Side-chain requirements of a minibinder for the antitoxin HipB

A surface that mixes methionine, leucine and isoleucine with polar and charged residues poses a double problem: a binder must cover the nonpolar side chains without leaving their polar neighbours deprived of both water and partners. The site studied here, a largely helical surface of the bacterial antitoxin HipB with adjoining loops, was of this kind.

Target sequence: MDYLISILPQLGMSLQITRKMLGLTQREAGERVGLLPKTISALENHPASCSIESLFKYLSALELDIVLRPRKEAYNHMLEEASIAISDSQKPENVGE

Starting minibinder, 63 residues: MFSKEEKEELFRRFKRKLRREMGPDASVFISFLESGDEESKIRFVIFILEVMERYERNRRRRQ

Co-folded model of the target and the binder:
Amino acid sequence: MDYLISILPQLGMSLQITRKMLGLTQREAGERVGLLPKTISALENHPASCSIESLFKYLSALELDIVLRPRKEAYNHMLEEASIAISDSQKPENVGE
Amino acid sequence: MFSKEEKEELFRRFKRKLRREMGPDASVFISFLESGDEESKIRFVIFILEVMERYERNRRRRQ
């Protein structure tokens, strides 16, 4: 199930919670992707000052993907109908397995 | 899906684990989670549980 992130503080908090629930120190999380512990800390506490490259590396270390999703509107029924006809046939070929 | 009682138990257990893992910072994150509506809180808990399960599977086997 996807967790929706709309602003940077949500991203930083979600990353930190995810890392800690996986039982990883900042050093352990960064080792496989070449990030220093201070970079992990920055992504968790002030992501606005971090590069997109470091964010993507950290997501890879936590085995997370970024998904671009249109925002849901209060009455999105017309968009949802069109999306069902199109997006169900438009799946990623590499959906993990 | 989850009953009301199952959701409350799941969220309670998650908060307990969060406090254990995060130490003094847990209260900030619990407040963050509780500021969302009930659906957002459950979505986050399920999201984390899925990430943990997938991560453990991948550690035991290389992809």
């Amino acid at each position: 199930m996807d967790y929706l992130i709309s602003i940077l503080p949500q991203l930083g908090m979600s990353l930190q919670i995810t890392r800690k629930m996986l039982g990883l120190t900042q050093r352990e999380a960064g080792e496989r992707v070449g990030l220093l512990p201070k970079t992990i800390s920055a992504l968790e506490n002030h992501p606005a000052s971090c590069s997109i490259e470091s964010l993507f590396k950290y997501l890879s270390a936590l085995e997370l993907d970024i998904v671009l999703r249109p925002r849901k509107e209060a009455y999105n029924h017309m968009l949802e109908e069109a999306s069902i006809a199109i997006s169900d046939s438009q799946k990623p070929e590499n959906v993990g397995e | 899906m989850f009953s009301k009682e199952e959701k409350e138990e799941l969220f309670r257990r998650f908060k307990r684990k969060l406090r254990r893992e995060m130490g003094p910072d847990a209260s900030v994150f619990i407040s963050f989670l509780e500021s969302g509506d009930e659906e957002s809180k459950i979505r986050f808990v399920i999201f984390i549980l899925e990430v943990m399960e997938r991560y453990e599977r991948n550690r035991r086997r290389r992809q």

All structures were predicted and every effect was derived by comparing computed interfaces, so nothing was measured. In the starting design, helix 1 lay against target Lys20 and Met21, and helix 2 covered target Gln10, Met13 and Ile17. Helix 3 ran from the target's N-terminus past its Thr18 and Leu22 to Glu63. Each round made one edit to the best design so far, called the reference.

The first round made the edit F29Y in helix 2, and predicted binding was stronger than that of the starting design. Binder Phe29 had rested against target Met13 and Ile17. Tyrosine kept those contacts and also reached target Gln16 and Lys20, forming hydrogen bonds with both. A ring tipped with a hydroxyl probably suited this boundary between nonpolar and polar surface. The variant became the reference.

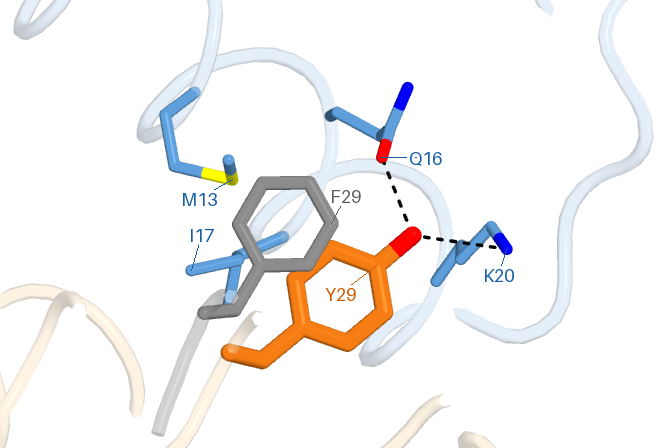
F29Y is shown with the old side chain in gray, the new one in orange, and target Met13, Gln16, Ile17 and Lys20 in blue. Dashes in these pictures mark polar contacts in a single prediction; some don't hold up in repeat predictions, and the text doesn't count them.

The next variant, V51H in helix 3, was predicted to bind far less strongly than the reference. Binder Val51 had lain against target Leu22, whereas the histidine variant could not be placed reliably on the target. A larger, polar ring may have fitted poorly where a small aliphatic group met leucine. Valine was retained.

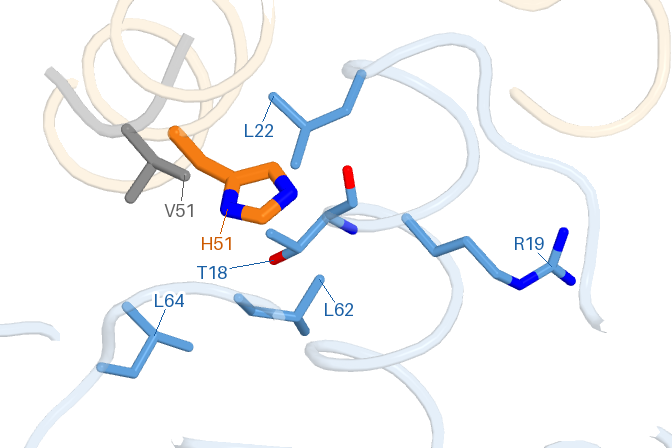
V51H is laid onto the earlier design's pose, with target Thr18, Arg19, Leu22, Leu62 and Leu64.

With I48A, also in helix 3, the binder was expected to rank far below the reference. Binder Ile48 had packed against target Thr18 and Met21, and no dependable complex emerged for the variant. Alanine was presumably too short to fill the same space, and the edit was dropped.

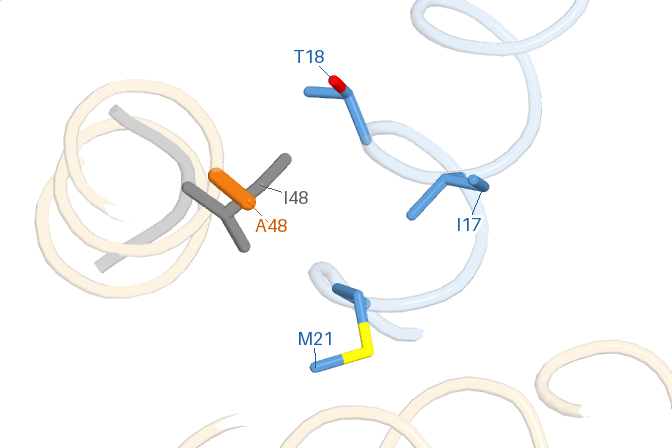
I48A is superimposed on the earlier design's pose beside target Ile17, Thr18 and Met21.

G36L, in the loop between helices 2 and 3, gave a stronger predicted binder than the reference. Glycine had made no consistent contact, while leucine grazed target Tyr3 and Gln10. Elsewhere, binder Glu50 lost its hydrogen bond to the backbone of target Met1. Added nonpolar cover or a less flexible loop may have helped, although such light contacts did not settle the cause. The edit was carried forward with F29Y.

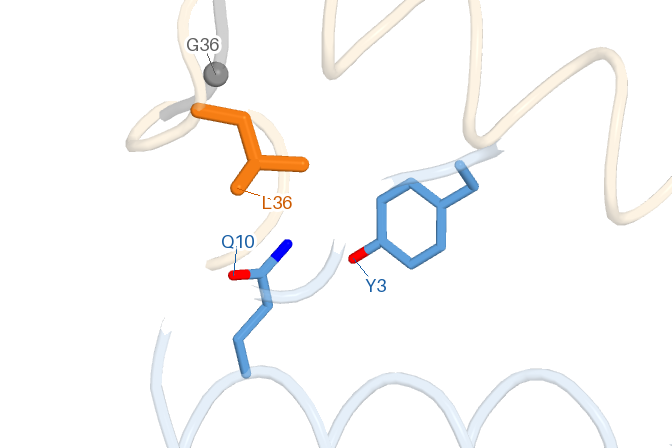
G36L is shown with target Tyr3 and Gln10.

For R43L in helix 3, computed binding was far weaker than that of the reference. Binder Arg43 had extended along target Met1, Asp2 and Tyr3 and formed a hydrogen bond to the backbone of Asp2. The variant had no trustworthy pose, so the contacts could not explain the loss. Arginine stayed in the reference.

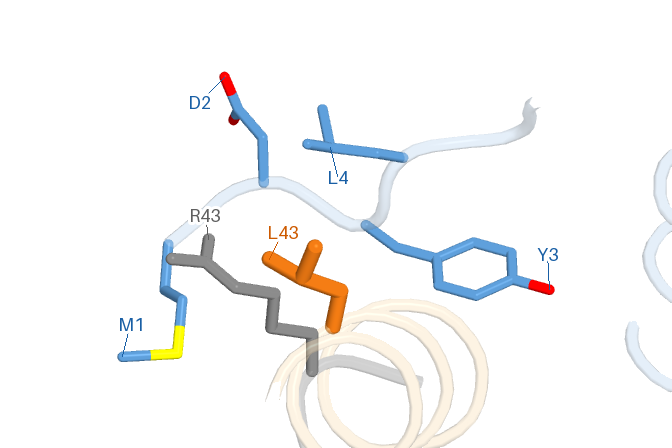
R43L is laid onto the earlier design's pose, with target Met1, Asp2, Tyr3 and Leu4.

The following round tested R43V, and this variant was modelled as binding far less strongly than the reference. Its position on the target was also uncertain. Valine is short and branches close to the backbone, so it may have reached the target's N-terminus poorly or strained the binder's helix. It was not kept.

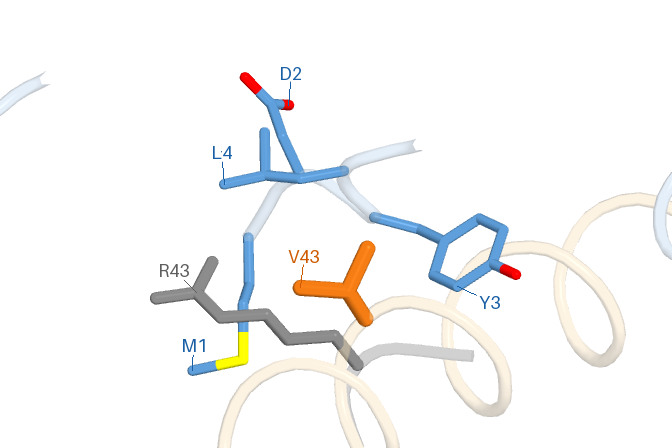
R43V is overlaid on the earlier design's pose near target Met1, Asp2, Tyr3 and Leu4.

With F47L in helix 3, the binder ranked alongside the reference in predicted binding. Binder Phe47 had contacted target Tyr3 and Leu64, and leucine kept only the contact with Leu64. This suggested that an aliphatic side chain could serve here and that the ring's contact with Tyr3 was dispensable. The reference kept phenylalanine.

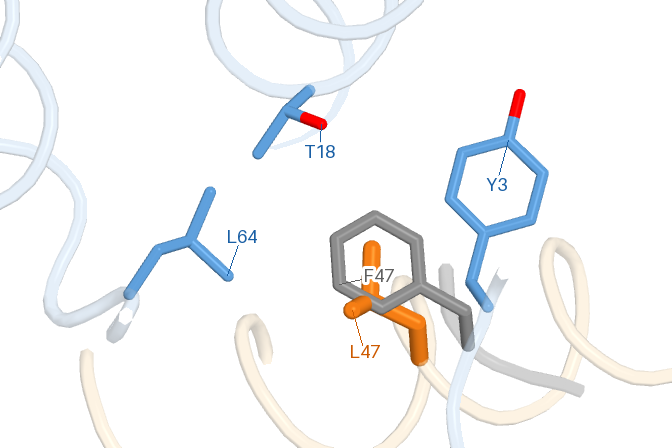
F47L is shown among target Tyr3, Thr18 and Leu64.

Y55I, further along helix 3, made a far weaker predicted binder than the reference. Binder Tyr55 had rested on target Leu22. Isoleucine touched both Met21 and Leu22, but the binder moved as a whole. Its Phe14, Lys17 and Glu21 lost contact with target Met21, while its Phe2 met target Leu79, Glu80 and Ser83. The new contacts apparently did not compensate for those that helix 1 gave up, and tyrosine was retained.

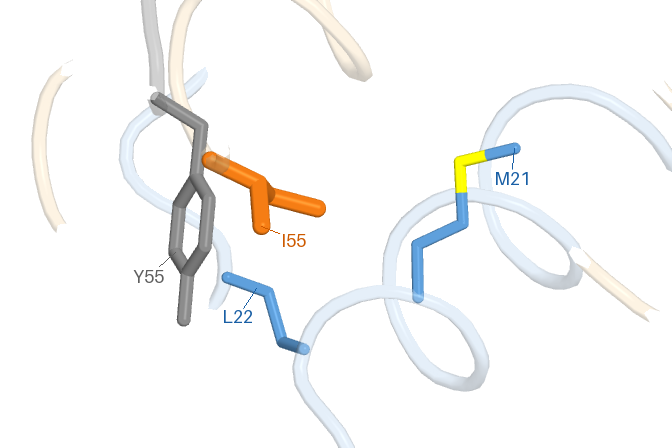
Y55I is shown with target Met21 and Leu22, with the old binder laid onto the new pose.

When Y29L was assessed, its predicted binding was weaker than that of the reference. Leucine still covered target Met13 and Ile17 but lost the packing and hydrogen bonds with Gln16 and Lys20. Binder Leu33 gained contact with target Ile17, and binder Glu21 parted from target Met21. Nonpolar contact alone thus seemed to supply only part of what tyrosine offered, and the edit was set aside.

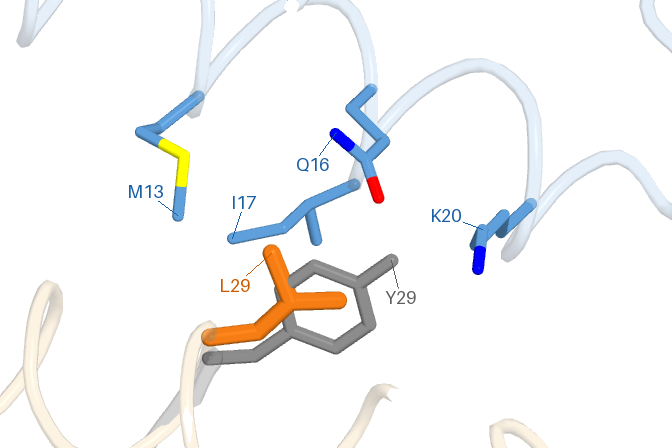
Y29L is shown against target Met13, Gln16, Ile17 and Lys20.

The V28K variant, edited in helix 2, was computed to bind more strongly than the reference. Binder Val28 had only brushed target Met13, and lysine made a similarly light contact with target Gln16. A flexible, charged side chain may have suited this polar margin, but the contacts offered little explanation. The edit joined F29Y and G36L in the reference.

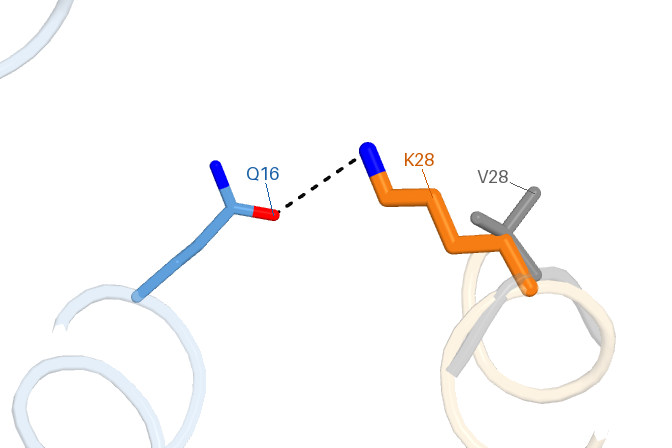
V28K is shown beside target Gln16, with the old binder laid onto the new pose.

With M52F in helix 3, the binder was expected to fall below the reference. Binder Met52 had packed against target Met21 and Leu22, which phenylalanine scarcely reached, and binder Phe14 also lost contact with target Met21. The rigid ring probably could not follow the surface as the flexible methionine had. Methionine stayed.

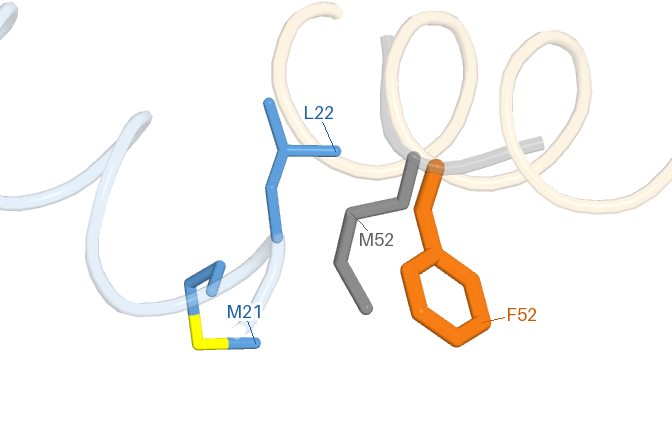
M52F is shown with target Met21 and Leu22.

I46A, in the same helix, produced a weaker predicted binder than the reference. Both isoleucine and alanine contacted target Met1, so no lost partner accounted for the difference. The smaller side chain may simply have buried less of the methionine. Isoleucine was retained.

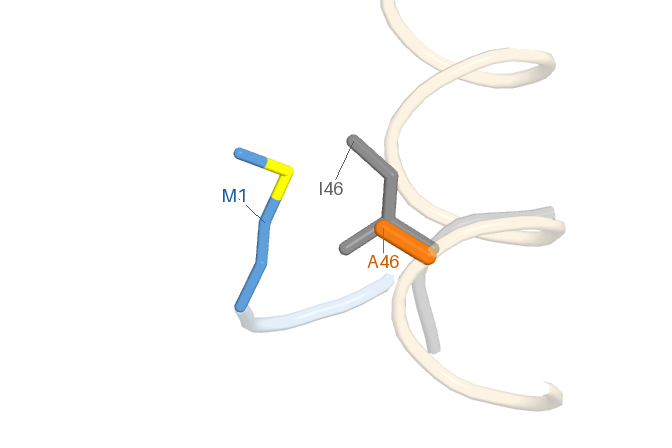
I46A is shown next to target Met1.

For Y29D, modelled binding was far weaker than that of the reference. The variant yielded no reliable arrangement with the target. Aspartate removed the ring that had covered target Met13 and Ile17 and would have put a charge near those nonpolar side chains, a plausible cost even with target Lys20 nearby. The edit was discarded.

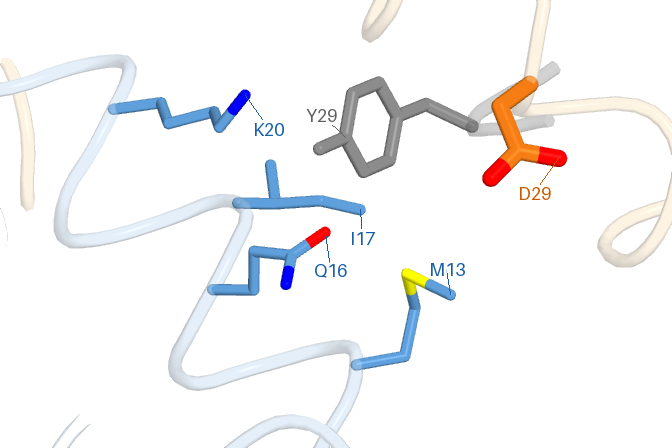
Y29D is laid onto the earlier design's pose, with target Met13, Gln16, Ile17 and Lys20.

The next round examined R43E, and the variant was predicted to bind more strongly than the reference. Glutamate preserved the packing against target Met1, Asp2 and Tyr3, but formed its hydrogen bond with the backbone of Leu4 instead of Asp2. The edit also removed a positive charge that had sat near target Arg69, while binder Met22 lost contact with target Ile17. Relief of that repulsion may have contributed to the gain. The variant became the reference.

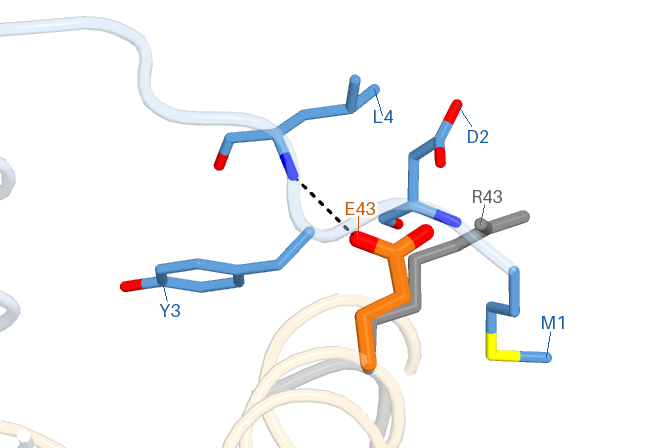
R43E is shown with target Met1, Asp2, Tyr3 and Leu4.

With E43D, the binder was expected to rank about level with the reference. The shorter aspartate still touched target Met1 and Tyr3, but lost the contact with Asp2 and the hydrogen bond to the Leu4 backbone. That bond therefore appeared to contribute little. Glutamate remained in place.

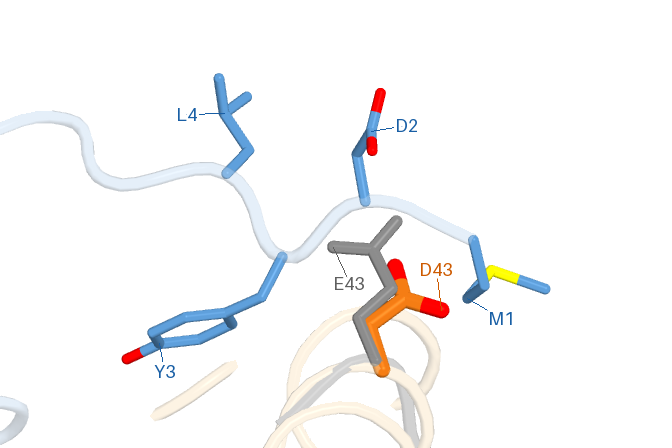
E43D is shown beside target Met1, Asp2, Tyr3 and Leu4.

As a variant of the reference, Y29Q was a far weaker predicted binder. Glutamine contacted target Met13 and Ile17 and kept a hydrogen bond to Gln16, but no longer reached Lys20. Binder Lys28 lost a hydrogen bond that it made to target Gln16 in the reference, and binder Met22 and Glu43 drew away from target Met21 and Asp2, respectively. Binder Glu50 regained its bond to the backbone of target Met1. A polar tip without the ring seemed insufficient, and tyrosine was kept.

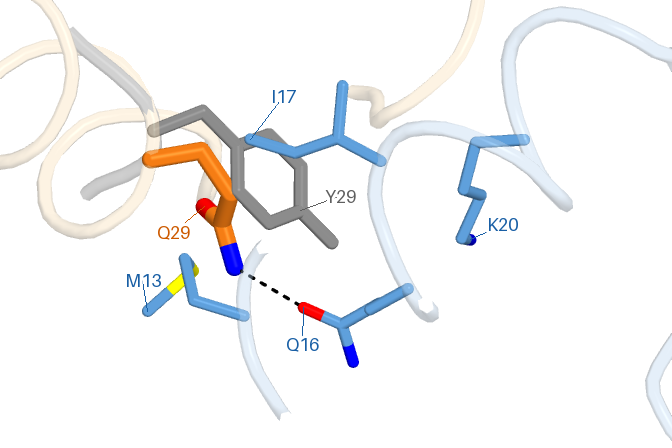
Y29Q is shown among target Met13, Gln16, Ile17 and Lys20.

For E43L, predicted binding was on par with that of the reference. Leucine lay along target Met1, Asp2 and Tyr3 without a backbone hydrogen bond. Binder Tyr29 lost its bond to target Lys20, and binder Ile46 its contact with target Met1. A negative charge thus seemed unnecessary at position 43, although the reference kept glutamate. Leucine here had fared very badly in the R43L variant, which differed only in having Val28 instead of Lys28, and the contacts did not explain this dependence on background.

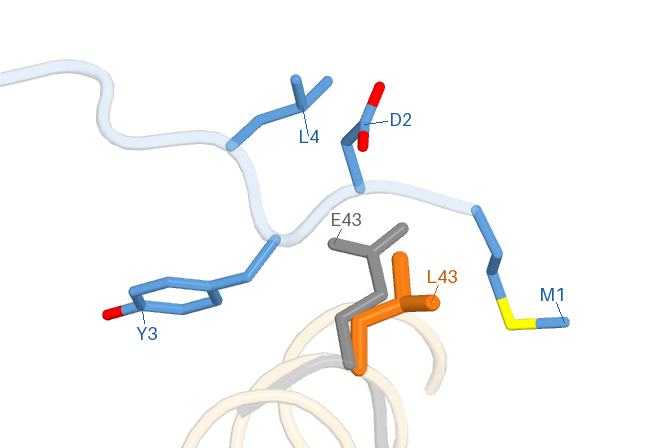
E43L is shown against target Met1, Asp2, Tyr3 and Leu4.

The best design overall carried V28K, F29Y, G36L and R43E, and its predicted binding was far stronger than that of the starting design, with a confidently modelled interface.

Final sequence: MFSKEEKEELFRRFKRKLRREMGPDASKYISFLESLDEESKIEFVIFILEVMERYERNRRRRQ

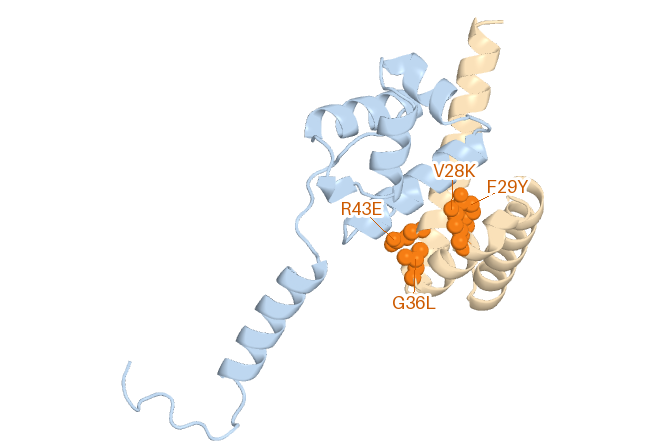
The whole final complex is shown with the target in pale blue, the binder in pale orange, and the side chains that differ from the start as orange spheres.

Taken together, the predictions favored close nonpolar packing over target Met13, Ile17, Thr18, Met21 and Leu22. On binder helix 3, this meant a bulky aliphatic residue at 48, a small one at 51, flexible methionine at 52 and tyrosine at 55, with Ile46 covering target Met1. Binder position 47 accepted either phenylalanine or leucine. Binder Phe14, Leu18, Phe32 and Phe44 also lined the interface but were never edited. At binder position 29 the preference was for tyrosine, which both covered nonpolar surface and formed hydrogen bonds with target Gln16 and Lys20.

At the margins, the predictions favored lysine at binder position 28 and leucine at 36. With Lys28 present, glutamate, aspartate and leucine served comparably at 43, where arginine, close to target Arg69, did less well. The changes to avoid were shortening binder Ile46 or Ile48 to alanine, placing histidine at 51 or phenylalanine at 52, removing the ring at 29 or 55, and putting leucine or valine at 43 while position 28 was still valine.